# Fitting a nanobody to a mixed-charge site on a peptidoglycan-binding domain

The site considered here poses a problem of mixed chemistry: acidic and basic side chains lie close together on helices, beside a loop that exposes an aromatic ring and backbone groups. A binder must accommodate both charges and compensate for the water it displaces. The target is a peptidoglycan-binding domain-containing protein from Nocardiopsaceae, and the binder is a 119-residue nanobody. All structures and binding effects are computed, and none of the designs has been made or assayed.

Target sequence: MVGLKLNDTGERVKYLQELLTFAGFPPGAIDGVYGARTADAVLDCRRSEGSNATSGNSITGAAAKQILTAFVRRVPR

Starting nanobody: QVQLQESGGGLVQAGGSLRLSCAASGITSEIRSTAWYRQTPGKQRERIAIIYSGGNTNYVDSVKGRFTISRDDAKNTMYLQMNSLIPEDTAVYYCNLRAYLGYSSEEFWGRGTQVTVSS

The predicted pose of the binder on its target:
């Protein structure tokens, strides 16, 4: 998912949206479109993990780590 | 139009508890997050607690373990339970809501409620 950005489309975006939803940051429909709601969910997820990020418009390595960390916190033990 | 109405503020002795409520009306969009902020004179408004749409919460260190944010989705109401209050908690407390509107989000604020903690 690293390298996905605003306006990207496809199955990789759907997987990002599924991860965000399971992590507790639902971006709305899992439609495979990296829109503003997906960007907002990315930002919120990163901020919830302590990031100083101001934008969720792209998936950096740091963003991917933070999203996966948030997802793992939600997995039952 | 979205309106937020805080209640539950007031004067309380140090060590005491208060529960703030924020009733939301006019919501026609999906909620992104709700939060409590506070502000003392001469300082910037500080976010102290947030609850995201999926239920995840975050707190600033100064209130962790003492304050609990929660929401009742059926009533469109958010709460802040404030325990073990200290004079440093004296501030105006503001309810904040972010909601999705189409492809963007909007931010809404309450008018604030005063909390005063006496020693």
């Amino acid at each position: 998912m690293v390298g996905l950005k605003l306006n990207d489309t496809g199955e990789r975006v759907k997987y990002l949206q599924e991860l965000l939803t399971f992590a507790g940051f639902p971006p709305g429909a899992i439609d495979g479109v990296y829109g503003a709601r997906t960007a907002d969910a990315v930002l919120d997820c990163r901020r919830s993990e302590g990031s100083n990020a101001t934008s969720g418009n792209s998936i950096t390595g740091a963003a991917a780590k933070q999203i996966l960390t948030a997802f793992v916190r939600r997995v039952p033990r | 139009q979205v309106q937020l109405q805080e209640s539950g503020g007031g004067l309380v002795q140090a060590g005491g508890s208060l529960r703030l409520s924020c009733a939301a009306s006019g919501i026609t969009s999906e909620i992104r997050s709700t939060a409590w902020y506070r502000q003392t004179p001469g300082k910037q408004r500080e976010r102290i607690a947030i609850i995201y749409s999926g239920g995840n919460t975050n707190y600033v260190d100064s209130v962790k373990g003492r304050f609990t944010i929660s929401r009742d989705d059926a009533k469109n109401t958010m709460y802040l339970q404030m325990n073990s209050l200290i004079p440093e908690d004296t501030a105006v407390y503001y309810c904040n809501l972010r909601a999705y509107l189409g492809y963007s989000s909007e931010e809404f604020w309450g008018r604030g409620t005063q909390v005063t903690v006496s020693s």

Numbering is sequential along each chain and follows no antibody scheme. Substitutions are always in the binder, and each step is compared with the current lead, initially the starting design.

At the outset, the binder's CDR1 loop forms salt bridges from Glu30 to target Arg37 and from Arg32 to target Asp40 and Asp44. CDR2 lies against target Ala23 to Phe25, Asp44, Ser48 and Arg74, while CDR3 meets target Arg37 and Asp40.

## Step 1: Y52W, G54N and S105E

Adding Y52W, G54N and S105E should make binding much weaker. Binder Trp52 keeps the tyrosine's packing partners and adds target Arg47, but the nanobody sits in a different pose. Asn54 bonds to the backbone of target Arg47 and Ser48, giving up the glycine's hydrogen bonds to Gly24 and Arg74. In CDR3, Glu105 trades a hydrogen bond to target Asp40 for a salt bridge with Arg74. The loss cannot be assigned to any one substitution.

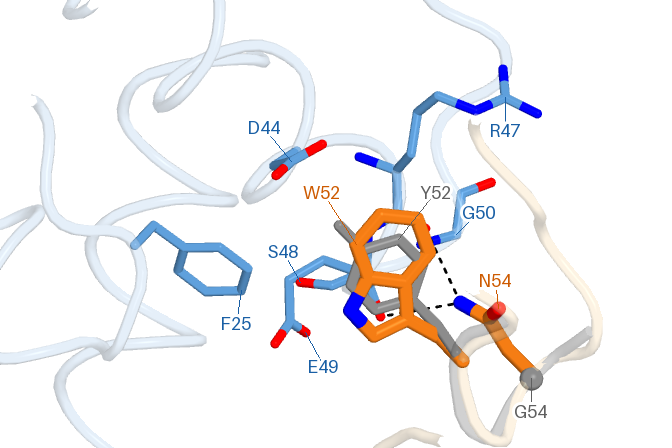
Y52W and G54N near target Phe25, Asp44, Arg47 and Ser48, with the old binder laid onto the new pose (old side chains gray, new ones orange, target residues blue). Each close-up shows one of several predicted models, with close polar atoms joined by dashes; the text counts only contacts that most of the models share.

## Step 2: Y100F

With Y100F, the predicted interface is far poorer than that of the current lead. The CDR3 ring still packs on target Arg37 and Asp40, and now on Ala36, but the pose shifts. Binder Arg32 loses its packing on Asp40 and its salt bridge to Asp44, which binder Arg98 takes over. Only a hydroxyl is removed, suggesting that this polar group helps seat the ring among charged neighbors.

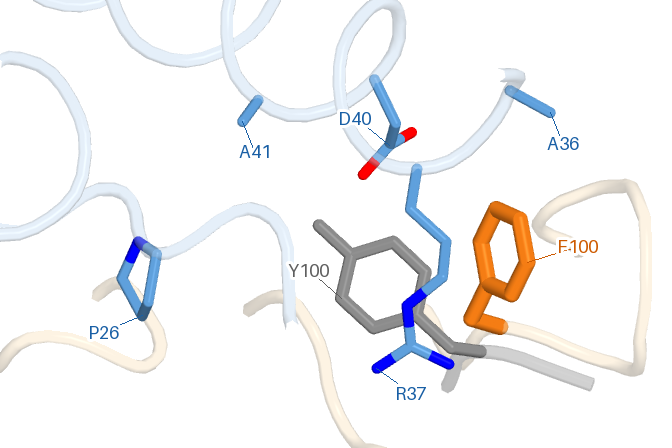
Y100F beside target Ala36, Arg37 and Asp40.

## Step 3: N56F

When N56F is applied, binding is expected to weaken sharply. Binder Asn56, in CDR2, packs on target Phe25 and hydrogen-bonds to Arg74 and the Ala23 backbone. Phenylalanine can form neither bond and rests on target Ser48 and Arg74 instead, while binder Ser53 gains packing on target Pro26. The new packing apparently cannot replace a compact polar amide.

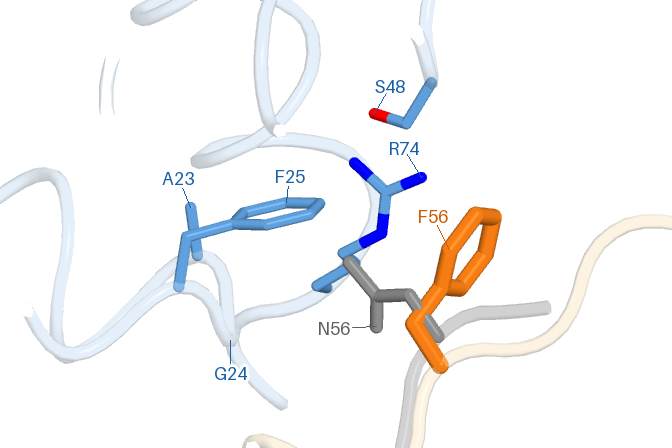
N56F among target Ala23, Phe25, Ser48 and Arg74.

## Step 4: R32K, Y100K and S105N

When R32K, Y100K and S105N enter the binder, predicted affinity falls steeply. No reliable pose emerges, so the new contacts are unknown. All three original residues engage target Asp40. Lysine keeps the charge at position 32 but lacks arginine's broad guanidinium group, and at position 100 it brings positive charge toward target Arg37; either could contribute.

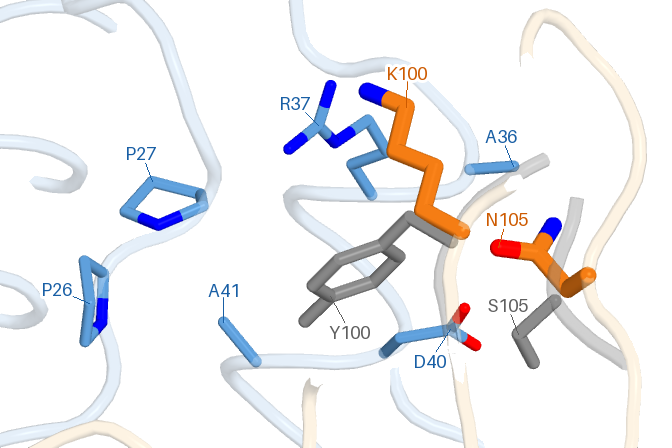
S105N and Y100K, laid onto the earlier pose near target Arg37 and Asp40.

## Step 5: R32A, Y52T and Y100P

R32A, Y52T and Y100P amount to a large predicted setback. The model cannot place this variant with confidence. It lacks the side chain that bridges target Asp40 and Asp44 and both interfacial tyrosine rings, so support is plausibly lost in all three loops.

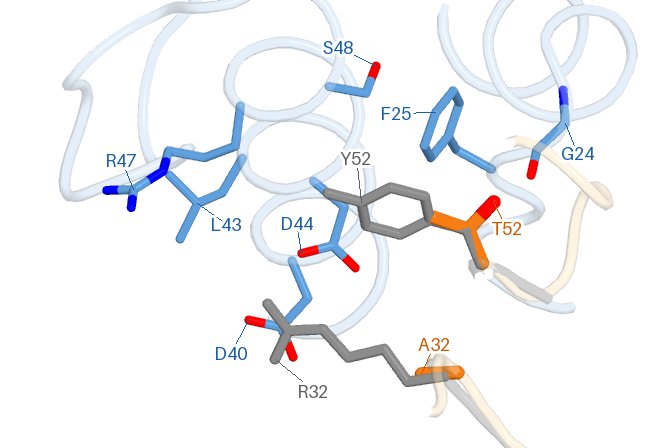
R32A and Y52T, laid onto the earlier pose near target Phe25, Asp40 and Asp44.

## Step 6: E30R

Modeling suggests that E30R greatly loosens binding. Binder Glu30 pairs with target Arg37, whereas the arginine variant finds no dependable pose. The likely cause is the charge reversal, which turns an attraction into a repulsion.

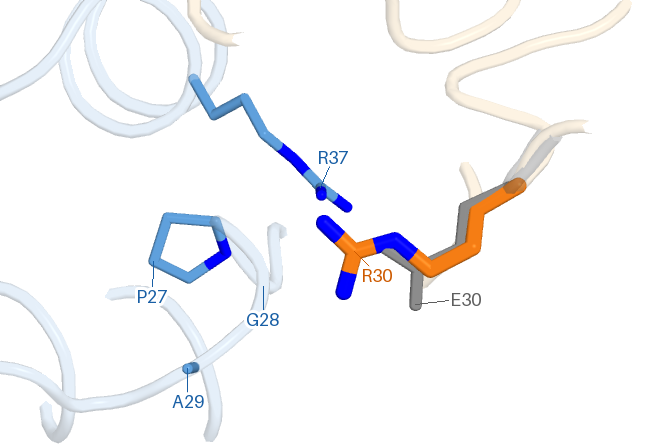
E30R, laid onto the earlier pose near target Pro27 and Arg37.

## Step 7: Y52F

Adding Y52F should leave binding about the same. The ring stays on target Phe25, Asp44 and Ser48 and also reaches Arg47, while binder Tyr100 gains a hydrogen bond to target Asp40. In contrast to position 100, the hydroxyl here appears dispensable. The current lead keeps its tyrosine.

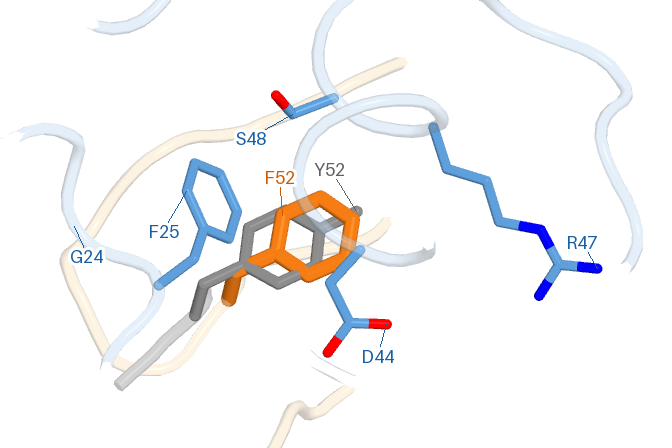
Y52F against target Phe25, Asp44, Arg47 and Ser48.

## Step 8: R32S, Y52F and Y100R

With R32S, Y52F and Y100R, the predicted interface is far worse. The variant has no trustworthy placement. Since Y52F alone is tolerated, suspicion falls on the other two: serine cannot form the salt bridges to target Asp40 and Asp44, and binder Arg100 would face the like charge of target Arg37.

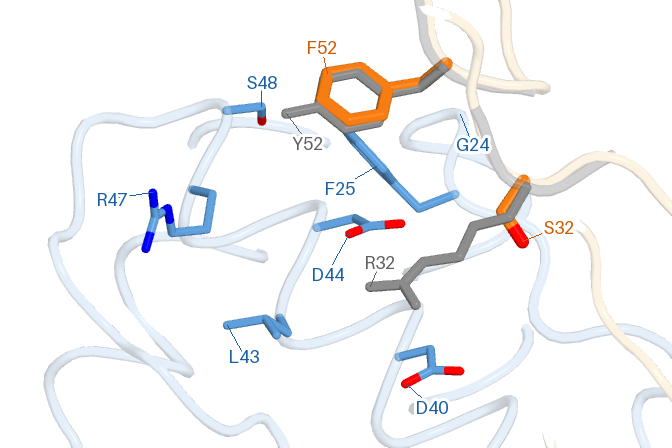
Y52F and R32S, laid onto the earlier pose near target Phe25, Asp40 and Asp44.

## Step 9: N56R, N58A and Y100W

When N56R, N58A and Y100W are applied, binding is expected to weaken. Binder Arg56 keeps the packing on target Phe25 and reaches Glu49 and the Ala70 backbone, but it loses the asparagine's hydrogen bonds and approaches the positive Arg73. Ala58 drops the bond to the target's Ser48 backbone, and Trp100 packs on target Arg37 but no longer on Asp40. The new salt bridge with Glu49 seems insufficient to offset these costs.

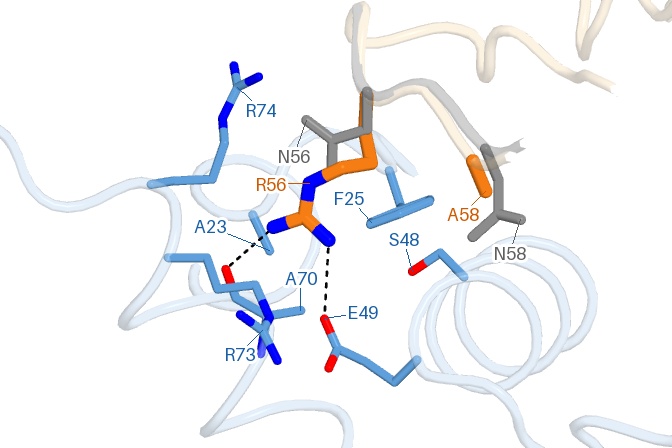
N56R and N58A near target Phe25, Ser48, Glu49 and Arg73.

## Step 10: G54S

When G54S enters the binder, predicted affinity holds roughly steady. Serine preserves the backbone hydrogen bonds to target Gly24 and Arg74 and packs on Gly24 and Phe25. Binder Tyr52, Ser53 and Asn58 gain contacts, while Asn56 loses its hydrogen bonds and packing. Gains and losses appear to cancel, and glycine is retained.

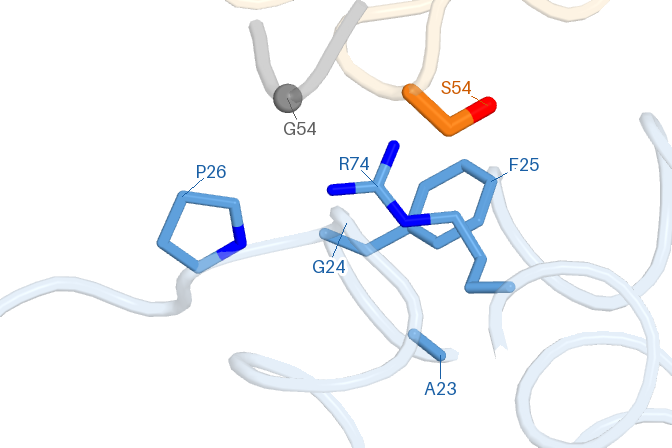
G54S beside target Gly24, Phe25 and Arg74.

## Step 11: G102D

G102D is a predicted setback. Binder Gly102 only grazes target Arg37, and the aspartate makes no lasting contact despite its complementary charge. The contacts do not explain the decline, although CDR3 may need glycine's backbone freedom here.

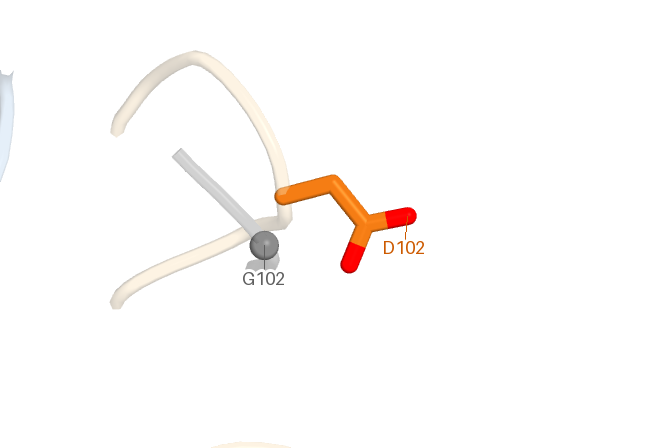
G102D, with no target residue near enough to draw.

## Step 12: T34S

The modeled complex suggests that T34S tightens binding. Neither residue at this CDR1 position contacts the target consistently. However, binder Asn58 gains packing on target Ser48, and binder Tyr100 gains a hydrogen bond to target Asp40. The effect seems indirect, perhaps because removing a methyl group lets the loops settle. This variant becomes the current lead.

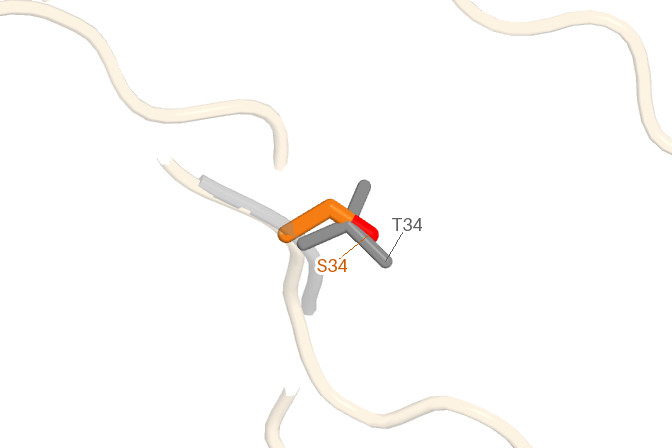
T34S, with no target residue within drawing range.

## Step 13: S53G, L101I and S104T

Adding S53G, L101I and S104T should make little difference to binding. Binder position 53 still only brushes target Gly24 and Pro26, and positions 101 and 104 remain without stable contacts. These modest, peripheral changes are not carried forward.

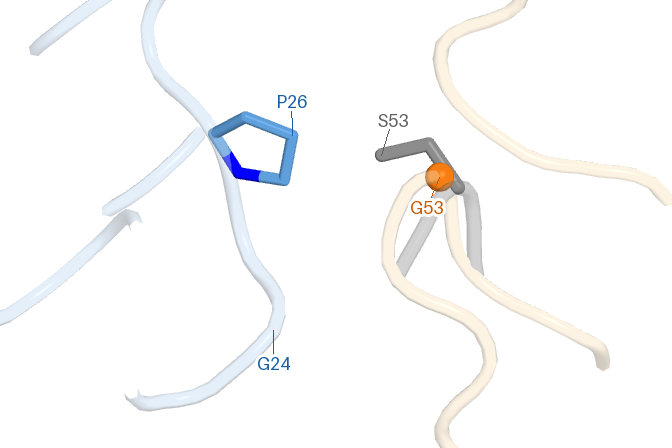
S53G near target Gly24 and Pro26.

## Step 14: R32N, N58Q and Y100V

With R32N, N58Q and Y100V, the predicted interface falls far below that of the current lead. The pose changes, and binder Asn32 bonds to the target's Gly24 backbone, away from the aspartates. Gln58 exchanges hydrogen bonds to target Ser48 for packing on Arg47, and Val100 leaves target Arg37 and Asp40 to skim Arg74. The original orientation probably depends on the contacts removed.

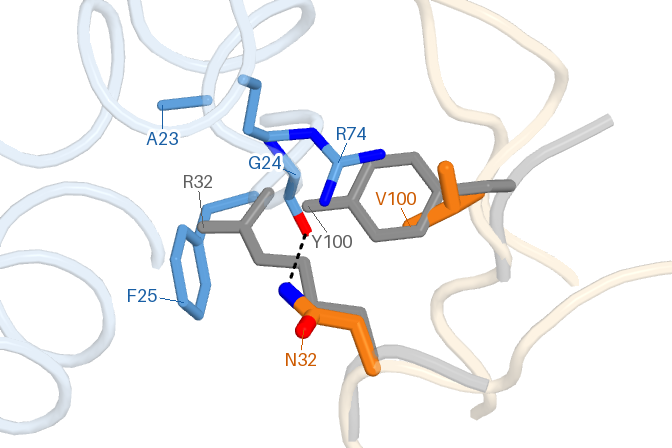
R32N and Y100V near target Gly24, Phe25 and Arg74, with the old binder laid onto the new pose.

## Step 15: S53A, Y103D and S104E

When S53A, Y103D and S104E are applied, binding is expected to strengthen. Binder Ala53 now packs on target Pro26, a suitable nonpolar partner, although binder Asn58 loses its packing on target Ser48. Asp103, like the tyrosine before it, only grazes target Ala36 and Arg37, and Glu104 has no steady partner. Added negative charge near Arg37 may help, but the contributions are not separable. All three join the current lead.

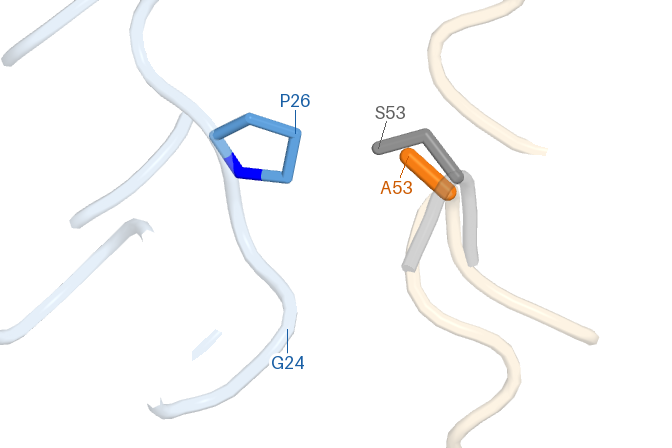
S53A beside target Gly24 and Pro26.

## Step 16: R32Y, Y100E and G102D

When R32Y, Y100E and G102D enter the binder, predicted affinity drops sharply. No credible pose is found. The variant removes the positive partner of target Asp40 and Asp44, puts a carboxylate where tyrosine bonded to Asp40, and repeats the unfavorable G102D. Poor charge matching is a plausible explanation.

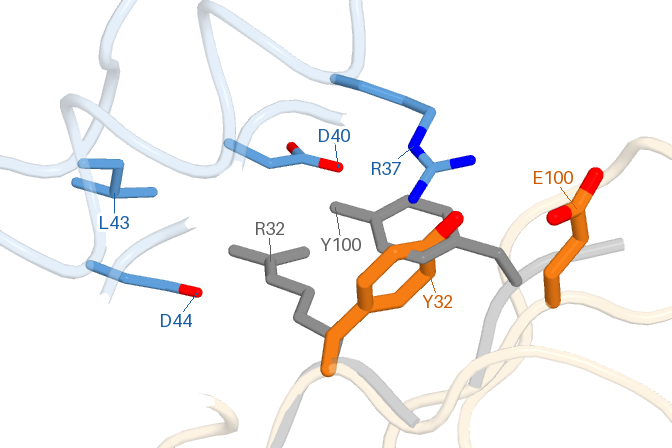
R32Y and Y100E, laid onto the earlier pose near target Arg37, Asp40 and Asp44.

## Step 17: S29G, S33N and L101R

S29G, S33N and L101R are a predicted improvement. Binder Asn33 hydrogen-bonds to target Asp44, where the shorter serine had no stable contact, while Gly29 and Arg101 make none. In CDR3, the Gly102 backbone now bonds to target Arg37, and Asp103 forms a salt bridge with it. Binder Asn58 also regains its packing on target Ser48. The credit belongs to the set, which is carried forward.

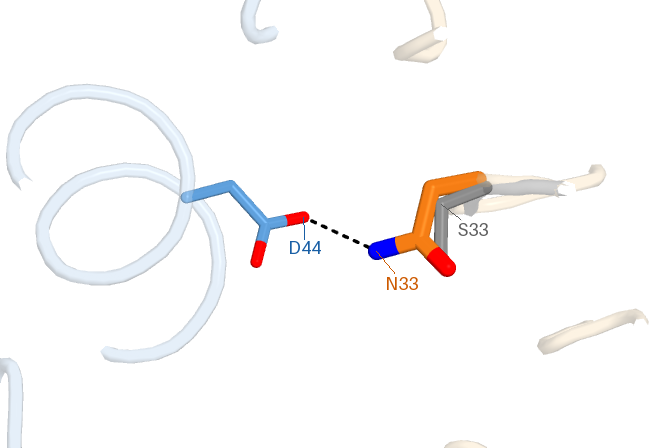
S33N beside target Asp44.

## Step 18: Y52G, Y100I and D103L

Modeling suggests that Y52G, Y100I and D103L loosen binding greatly. The variant cannot be positioned reliably. It lacks the ring on target Phe25, the hydroxyl that bonds to Asp40 and one carboxylate partner of Arg37, losses that probably compound.

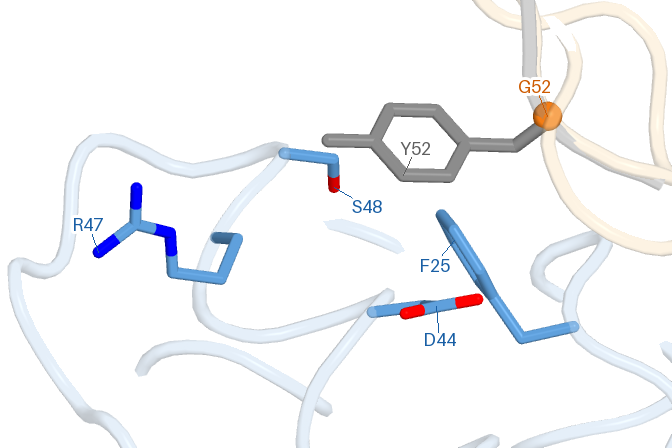
Y52G, laid onto the earlier pose near target Phe25, Asp44 and Ser48.

## The resulting design

The best design overall comes from step 17 and carries S29G, S33N, T34S, S53A, L101R, Y103D and S104E. It is predicted to bind far better than the starting nanobody, with a confidently modeled interface, although the binder's framework Arg47 lies near the like charge of target Arg47.

Final nanobody: QVQLQESGGGLVQAGGSLRLSCAASGITGEIRNSAWYRQTPGKQRERIAIIYAGGNTNYVDSVKGRFTISRDDAKNTMYLQMNSLIPEDTAVYYCNLRAYRGDESEEFWGRGTQVTVSS

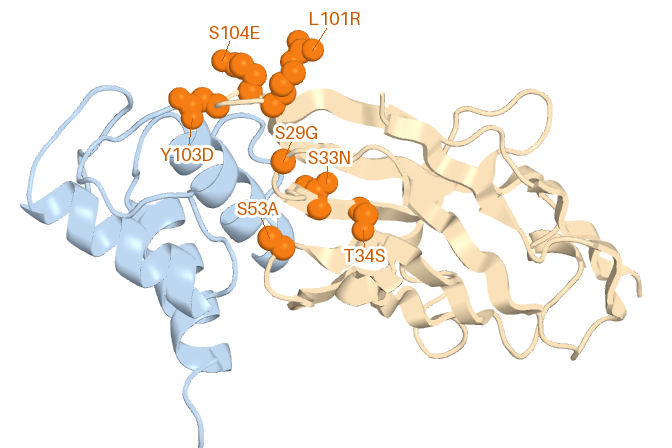
The whole final complex, with the target pale blue, the binder pale orange and side chains that differ from the start as orange spheres.

## What the target wants from a binder

The predictions favor charge matching along the target's helix. Target Arg37 takes acidic partners at binder positions 30 and 103, plus the backbone of Gly102. Target Asp40 and Asp44 take arginine at binder position 32, with Asn33 as an additional donor to Asp44. Binder position 100 favors tyrosine, which supplies both a ring for packing and a hydroxyl for Asp40.

Around the target's Gly24 to Pro26 loop, the models favor an aromatic ring at binder position 52, either tyrosine or phenylalanine, and small residues at 53 and 54. The binder's Asn56 and Asn58 supply hydrogen bonds to the target backbone, and serine is preferred to threonine at binder position 34, outside the contact surface.

The predictions argue against positive charge at binder position 30, a bulky nonpolar ring at 56, aspartate at 102 and removal of the Tyr100 hydroxyl. Every variant replacing binder Arg32 also fares poorly, though each replaces Tyr100 as well. New contacts that come with a displaced pose are consistently a poor trade in these models.